# A nanobody at the surface of a DUF924 protein

The starting design is a 125-residue nanobody with no reliably predicted position on its target, a DUF924-domain-containing protein. Every structure and binding change here is a computational prediction, not a laboratory observation.

Target sequence: MTAAARTAANGSKAAATLGPNWVNQVLGLWYGQFGPSQWFTGGVDVDDKCRVHYNDIWECIGASPAPPHGNPNDLASYCSSTPRECFTDPQAALAGVIVYDQAPRNMFRRTARAFQTDAHALALSKYAVAKGLDKGLKPEEKMFLYMPYMHSEVLQDQEDAVVLFGTVGGDFQAEQDKFAKEHRDIIAKYGRFPHRNAVLGRESTPEEIKFLQDHDGFGQ

Starting nanobody: EVQLVESGGGVVQPGGSLRLSCAASGFDINPFILYWYRQAAGIERELIAYIINDEDIKYVDSVKGRFTISRDNSENTMYLQMNSLRAEDTGLYYCARRLRNPFFDIPPTLSFDHWGQGTLVTVSS

The predicted pose of the binder on its target:
């Protein structure tokens, strides 16, 4: 066997191809084993499980460049390591968004890598919304499908997030409304999330420094 | 109906101890960040401590080493063990909850939707 075959064997975690059950693997952990505690209060054990189950999938579907300008119709641009139709059904789109958006935040806390595939996540989320793939999802599924909008540093995406999170429903509706509006207000005021500045090597303005002194950033 | 009920306050001499409880009903505390605030007469409520999980607990400097926050998810209750109490610790103690924003927290101002009634702690000789 060649060095490429040995590298693939050693990098089986990076998976040159996705297994046929990758969607069920993603959703089985996130919804089957995890619940609100794991999603919102987390912990080392949760992050370790994300690394074990998601890192190879993330490396596989995150290898492609992000779609230019967040164009949701350019599936070839960001599905280059996966079959084109793998994101065309609601569960596959949801699984992809969780891997692009949420998994890096669990796996790579306090590093720039936590945000590395945010553009991928946002483009896929916009695609799913445009195709109506969100319409049959449960509240806890919509919450994570729409999360890339709330993570965007573009004001229009934040305005769209406020609208979308207003439709989620479920046990956390009031909290989700509040979070979406708070994120939108930060972007409206600063044009970006000041909490990311240090990790991303961005110099904070005096206003952002005061904001950071007045606020406690959690876990990023 | 969401409720938070504080208890365990009382009158104690300087150097004494009290254990406060925050009992929740109408919701499961598991996914929430839990907070203790206190309010002295004529002053805004101030953050004392919060707990996200067993590994992520924060205290303000004035109570570090003296106060211990904990949670018991099976009893749906949060606690504040207060040791080495000082006159400055006198006030009305409140608990609050907030669902974690995985990327940002809100300011420590009074933007919570659900406050308890508070429990009074008086430290006096």
């Amino acid at each position: 066997m060649t060095a490429a075959a040995r590298t693939a064997a050693n990098g089986s975690k990076a998976a040159a191809t996705l297994g046929p059950n990758w969607v069920n693997q993603v959703l089985g952990l996130w919804y089957g084993q995890f619940g609100p505690s794991q999603w919102f209060t987390g912990g080392v054990d949760v992050d370790d499980k994300c690394r074990v189950h998601y890192n190879d999938i993330w490396e596989c579907i995150g290898a492609s460049p992000a779609p230019p300008h967040g164009n949701p119709n350019d599936l070839a641009s960001y599905c280059s390591s996966t079959p084109r139709e793998c994101f065309t059904d609601p569960q596959a789109a949801l699984a992809g968004v969780i891997v692009y958006d949420q998994a890096p935040r669990n796996m790579f806390r306090r590093t720039a890598r936590a945000f590395q595939t945010d553009a991928h996540a946002l483009a896929l989320s916009k695609y799913a919304v445009a195709k109506g793939l969100d319409k049959g999802l449960k509240p806890e599924e919509k919450m994570f499908l729409y999360m890339p909008y709330m993570h965007s540093e573009v004001l229009q995406d934040q305005e769209d997030a406020v609208v979308l999170f207003g439709t989620v429903g479920g046990d956390f509706q009031a909290e989700q409304d509040k979070f979406a509006k708070e994120h939108r207000d930060i972007i409206a005021k600063y044009g970006r999330f000041p909490h990311r500045n240090a990790v991303l090597g961005r110099e904070s303005t005096p206003e952002e420094i005061k904001f950071l002194q007045d606020h406690d950033g959690f876990g990023q | 109906e969401v409720q938070l009920v504080e208890s365990g306050g009382g009158v104690v001499q300087p150097g004494g101890s009290l254990r406060l409880s925050c009992a929740a009903s109408g919701f499961d505390i598991n996914p929430f960040i839990l907070y203790w605030y206190r309010q002295a007469a004529g002053i805004e409520r101030e953050l004392i401590a919060y707990i996200i999980n067993d590994e992520d607990i924060k205290y303000v400097d004035s109570v570090k080493g003296r106060f211990t926050i904990s949670r018991d998810n099976s009893e749906n209750t949060m606690y504040l063990q207060m040791n080495s109490l000082r006159a400055e610790d006198t006030g009305l103690y409140y608990c609050a909850r907030r669902l974690r924003n995985p990327f940002f927290d809100i300011p420590p101002t009074l933007s919570f939707d659900h406050w308890g009634q508070g429990t009074l702690v008086t430290v006096s000789s």

Residues are numbered sequentially along each chain, not by an antibody scheme. Each round mutates the current lead, the best design so far, and is compared with it.

## Across the binding loops

Q: What happens to binding when tyrosine 50, in CDR2, changes to threonine?

A: It likely stays put. Neither ring nor small side chain gives a dependable placement, so there are no trustworthy contacts to compare. The starting design remains the current lead.

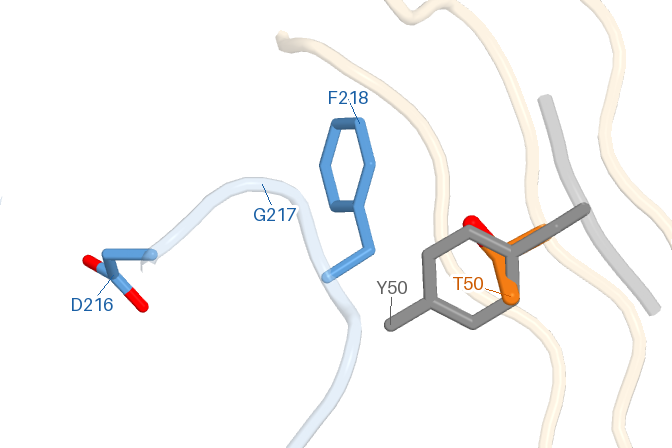
Tyrosine 50 to threonine near target Asp216, Gly217 and Phe218, with the old side chain gray, the new one orange and target residues blue. Throughout, dashed lines are the polar contacts of just the one model drawn; some don't hold up in repeat predictions, and the text doesn't count them.

Q: Does mutating arginine 97 to glycine and leucine 99 to tyrosine, both in CDR3, leave binding intact?

A: No, predicted binding suffers, and the pair is dropped. The placement is still uncertain, so contacts cannot say why.

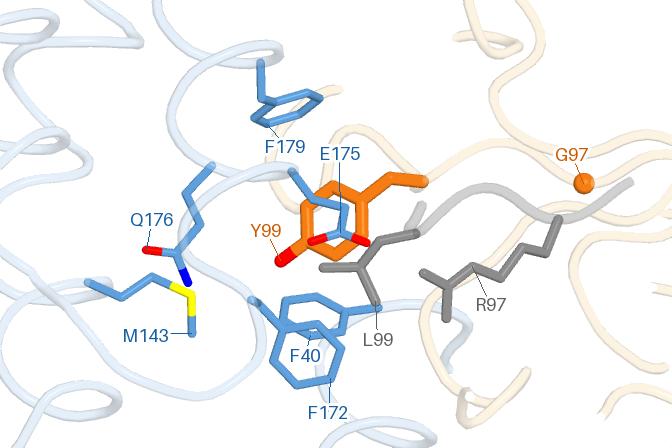
Arginine 97 to glycine and leucine 99 to tyrosine, with target Phe40, Phe172, Glu175 and Phe179.

Q: Is binding increased, decreased or unchanged by proline 31 to valine, in CDR1?

A: Greatly increased, by prediction. The nanobody now has a well-defined position, with its Val31 nestled against target Pro36, Ser37, Phe40 and Phe172. Valine's branched hydrocarbon suits this largely oily patch, and removing proline's ring may also free the backbone to fit. This becomes the current lead.

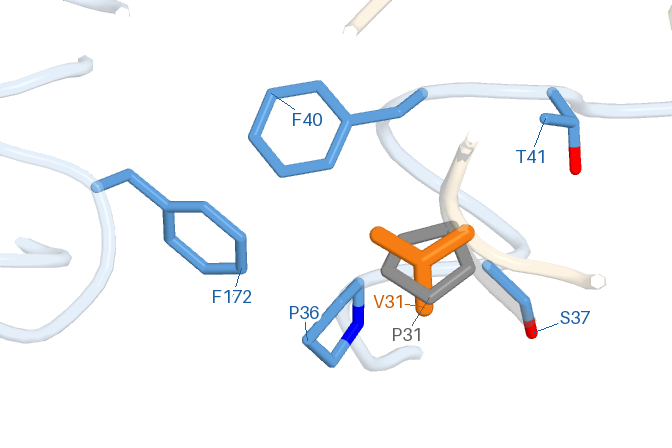
Proline 31 to valine, with target Pro36, Ser37, Phe40 and Phe172.

Q: How does binding respond to asparagine 101 to glycine plus phenylalanine 112 to proline, in CDR3?

A: It likely goes up. Asn101 rests against target Phe179 and His183, hydrogen bonding to the latter, whereas glycine only grazes target Trp39, Phe40 and Phe179. Position 112 hardly reaches target Lys178 either way.

The gains appear nearby: binder Pro102 meets target Phe144, binder Ile106 meets target Phe179, and binder Asp105 hydrogen bonds to target His151. The loop may be settling better, though neither mutation can take sole credit. Both are carried forward.

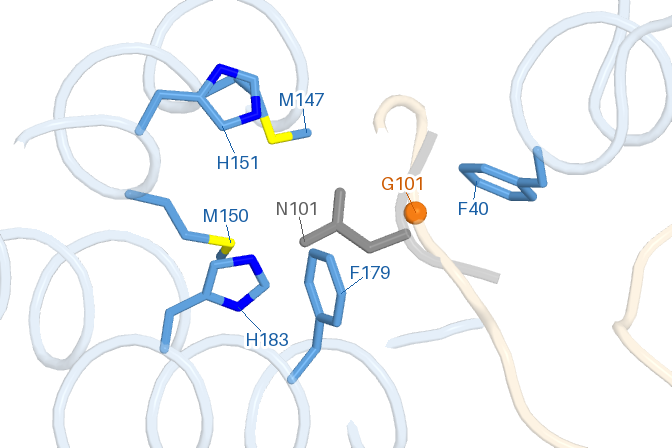
Asparagine 101 to glycine, with target Phe40, Phe179 and His183.

## CDR2 and its neighbors

Q: Does binding survive glutamate 55 to aspartate, in CDR2?

A: Yes, it is predicted to be essentially untouched. Both acids contact target Val44 and hydrogen bond to its backbone, so the shorter one appears sufficient. Elsewhere, binder Asp105 trades its links to target Arg105 and His151 for contact with target Phe193. The current lead stands.

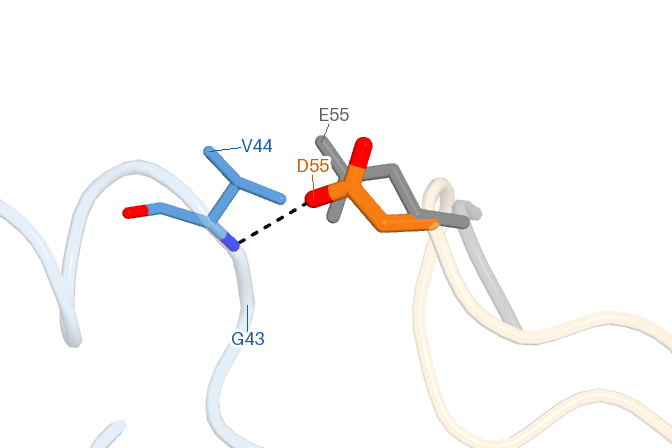
Glutamate 55 to aspartate, with target Gly43 and Val44.

Q: Do lysine 58 to phenylalanine in CDR2 and leucine 99 to valine in CDR3 raise binding, lower it or leave it unchanged?

A: They are predicted to lower it. Position 58 shifts from target Phe218 to Asp216. Position 99 keeps target Phe40 and Glu175 but exchanges Phe172 for Phe179. Binder Tyr50 and Thr109 also lose their packing against target Phe218 and His215, respectively. A looser hold on that end of the target could explain the decline, but the two effects cannot be separated. Neither mutation is kept.

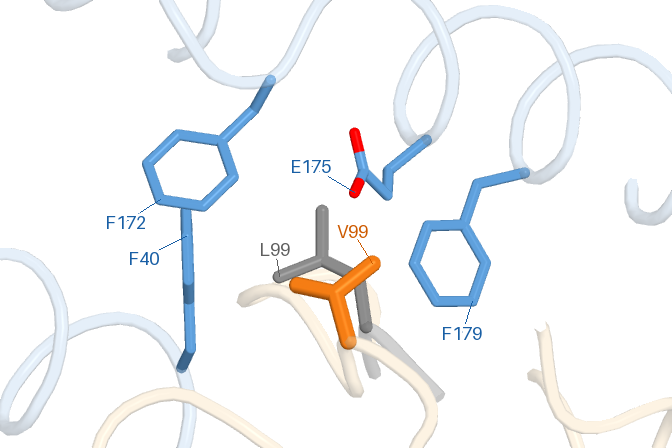
Leucine 99 to valine, with target Phe40, Phe172, Glu175 and Phe179.

Q: What does asparagine 53 to arginine, in CDR2, do to binding?

A: It likely goes down. Asparagine hydrogen bonds to the backbone of target Thr41. Arginine lies against target Thr41 and Gly42, bonds to the latter's backbone instead, and forms a salt bridge with target Asp45. However, binder Glu55 now sits near that same Asp45, and binder Arg100 near target Arg109. These like-charge pairings and the lost Thr41 bond may outweigh the new attraction. Asparagine stays.

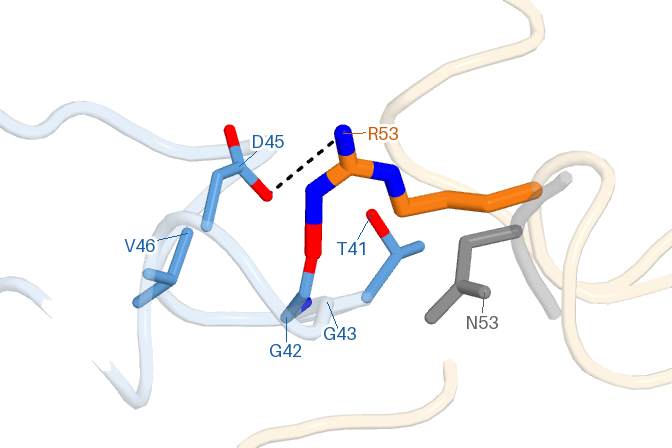
Asparagine 53 to arginine, with target Thr41, Gly42 and Asp45.

## CDR3 and CDR1 against the helices

Q: Is binding preserved with phenylalanine 103 to leucine and leucine 110 to alanine, in CDR3?

A: Yes, modelled binding is about the same. Phe103 contacts target His151, while leucine also reaches target Met147, Phe179 and His183. Shortening binder Leu110 nearly removes its contact with target His215, and binder Asp105 loses its bonds to target Arg105 and His151. Gains and losses may cancel, and the pair is set aside.

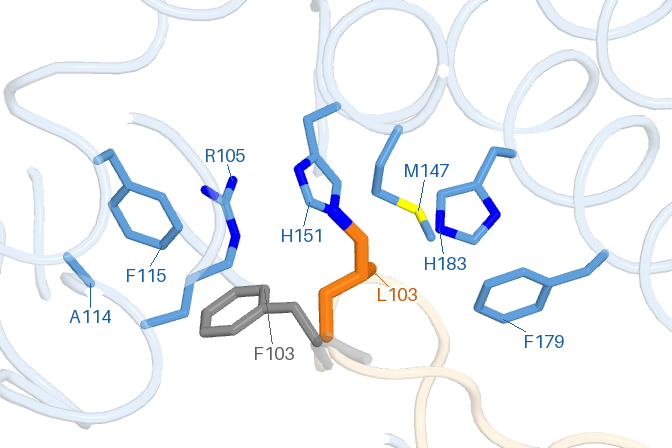
Phenylalanine 103 to leucine, with target Met147, His151, Phe179 and His183.

Q: Is binding stronger, weaker or unchanged with asparagine 30 to phenylalanine, in CDR1?

A: Unchanged, as computed. Position 30 hydrogen bonds to target Thr41 through its own backbone, which either residue can do. The ring finds no packing partner and is not adopted.

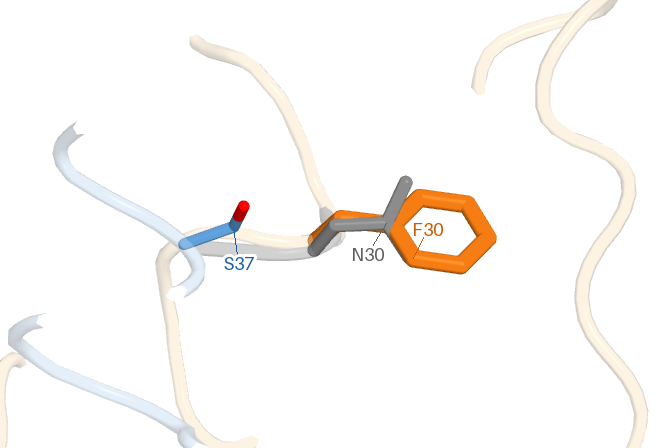
Asparagine 30 to phenylalanine, beside target Ser37.

Q: And what happens to binding with asparagine 30 to aspartate?

A: It likely holds steady. The backbone bond to target Thr41 persists, and added contact with target Ser37 brings no clear benefit. Side-chain identity seems to matter little here, and the current lead keeps asparagine.

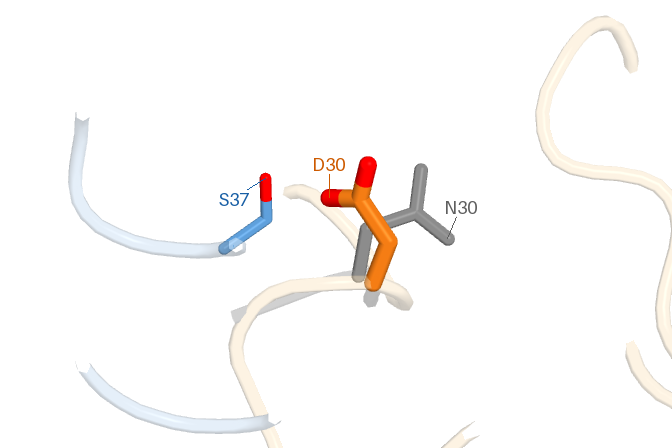
Asparagine 30 to aspartate, beside target Ser37.

Q: Does arginine 100 to glycine, in CDR3, leave binding intact?

A: Yes, and it improves predicted binding. Arginine only brushes target Phe40 and Phe179, and glycine just skims Phe40. Around it, binder Gly101 gains a backbone-to-backbone hydrogen bond with target Phe40, binder Phe103 packs against that same residue, and binder Arg98 meets target Phe179.

Glycine's flexibility plausibly permits a better fit, even though binder Pro102 loses contact with target Phe144 and Met147, and binder Asp105 its bond to target His151. This becomes the current lead.

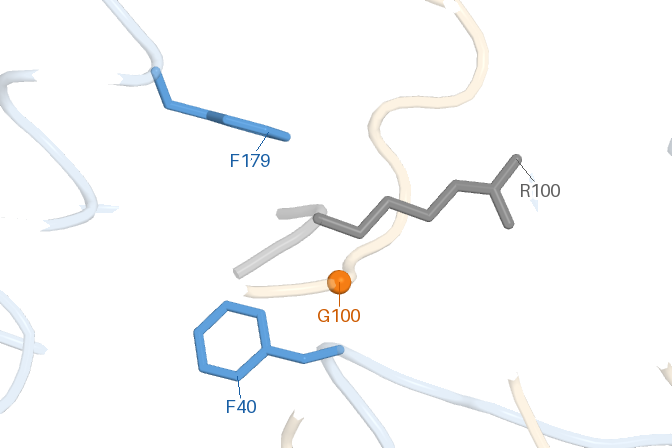
Arginine 100 to glycine, with target Phe40 and Phe179.

Q: In this loop, does phenylalanine 103 to leucine alone increase binding, decrease it or leave it unchanged?

A: Expected binding is unchanged. Phenylalanine packs against target Phe40 and Met147, whereas leucine makes only glancing contact with target His151. Binder Glu55 also loses its bond to target Val44. The contacts do not explain why these losses cost so little. Phenylalanine is retained.

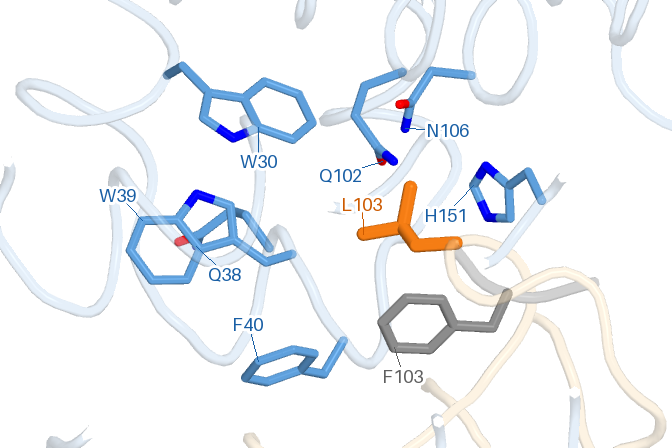
Phenylalanine 103 to leucine, with target Trp39, Phe40 and His151.

## Around the target's C-terminal end

Q: Where does binding go with asparagine 53 to aspartate in CDR2 and leucine 110 to isoleucine in CDR3?

A: It likely falls steeply. Asp53 loses asparagine's bond to the backbone of target Thr41 and scarcely reaches that stretch, while binder Glu55 loses its bond to target Val44. Position 110 keeps target His215 but swaps Phe211 for Glu182, a poorer partner for an oily side chain. Aspartate's side chain lacks asparagine's hydrogen bond donor, which may matter, but either mutation could be responsible. Both are discarded.

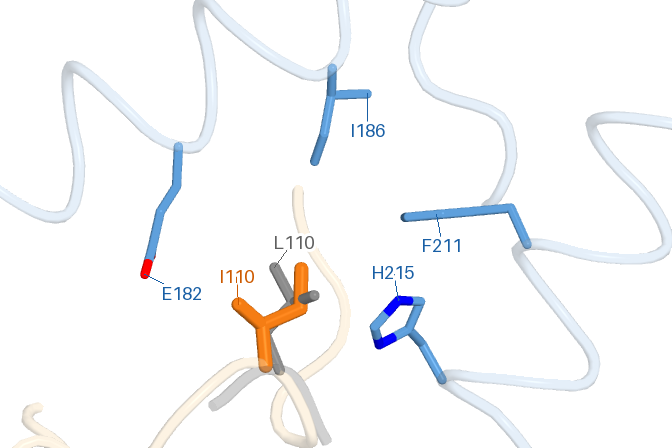
Leucine 110 to isoleucine, with target Glu182, Ile186, Phe211 and His215.

Q: Does binding withstand threonine 109 to valine and serine 111 to aspartate, in CDR3?

A: Yes, the prediction hardly moves. Valine gives up threonine's hydrogen bond to the backbone of target His215 and its packing against target His215 and Phe218, touching Gly217 instead. Serine only skirts target Lys178 and Glu182, while Asp111 bonds to Lys178 through its own backbone, perhaps compensating. The current lead stays.

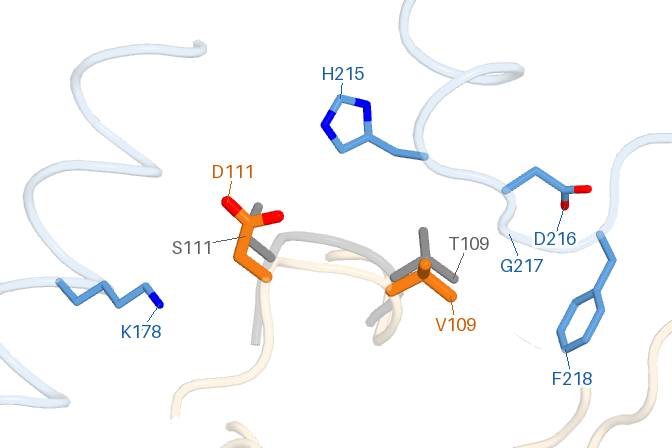
Threonine 109 to valine and serine 111 to aspartate, with target Lys178, His215, Gly217 and Phe218.

## The whole interface

The best design in the series combines proline 31 to valine, arginine 100 to glycine, asparagine 101 to glycine and phenylalanine 112 to proline. It has a confidently modelled interface and far better predicted binding than the start.

Its sequence: EVQLVESGGGVVQPGGSLRLSCAASGFDINVFILYWYRQAAGIERELIAYIINDEDIKYVDSVKGRFTISRDNSENTMYLQMNSLRAEDTGLYYCARRLGGPFFDIPPTLSPDHWGQGTLVTVSS

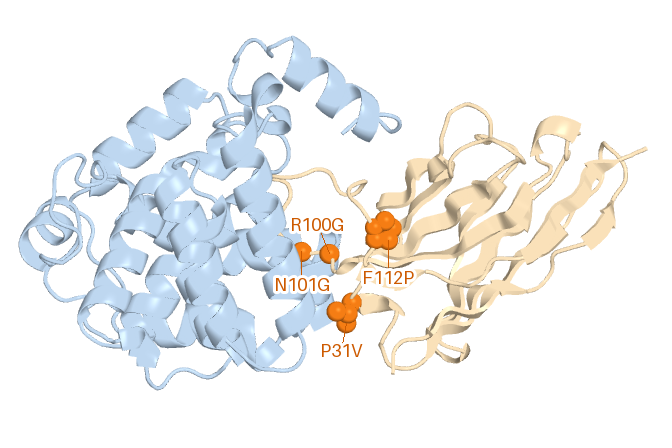
The final complex, with the target pale blue, the binder pale orange and side chains that differ from the start as orange spheres.

The predictions favor hydrophobic side chains against this target's aromatic patches. Binder Val31, the clearest single gain, joins Leu99 on target Phe40 and Phe172. Binder Ile106 covers target Phe179 and Phe193, binder Pro107 and Leu110 meet target Phe211 and His215, and binder Leu47, Tyr50, Lys58 and Val60 surround target Phe218.

They also favor glycine at binder position 100, along with the Gly101 and Pro112 pair, and an asparagine at 53 that bonds to the target backbone. Salt bridges, not tested individually, join binder Arg97 and Arg98 to target Glu175 and Glu182, and binder Asp105 to target Arg105 and Arg196.

Binder positions 30, 55 and 103 tolerate the substitutions tried. The predictions argue against proline at 31, arginine at 53, and the paired changes that replace Leu99 or Asn53, even when a variant adds attractive-looking contacts.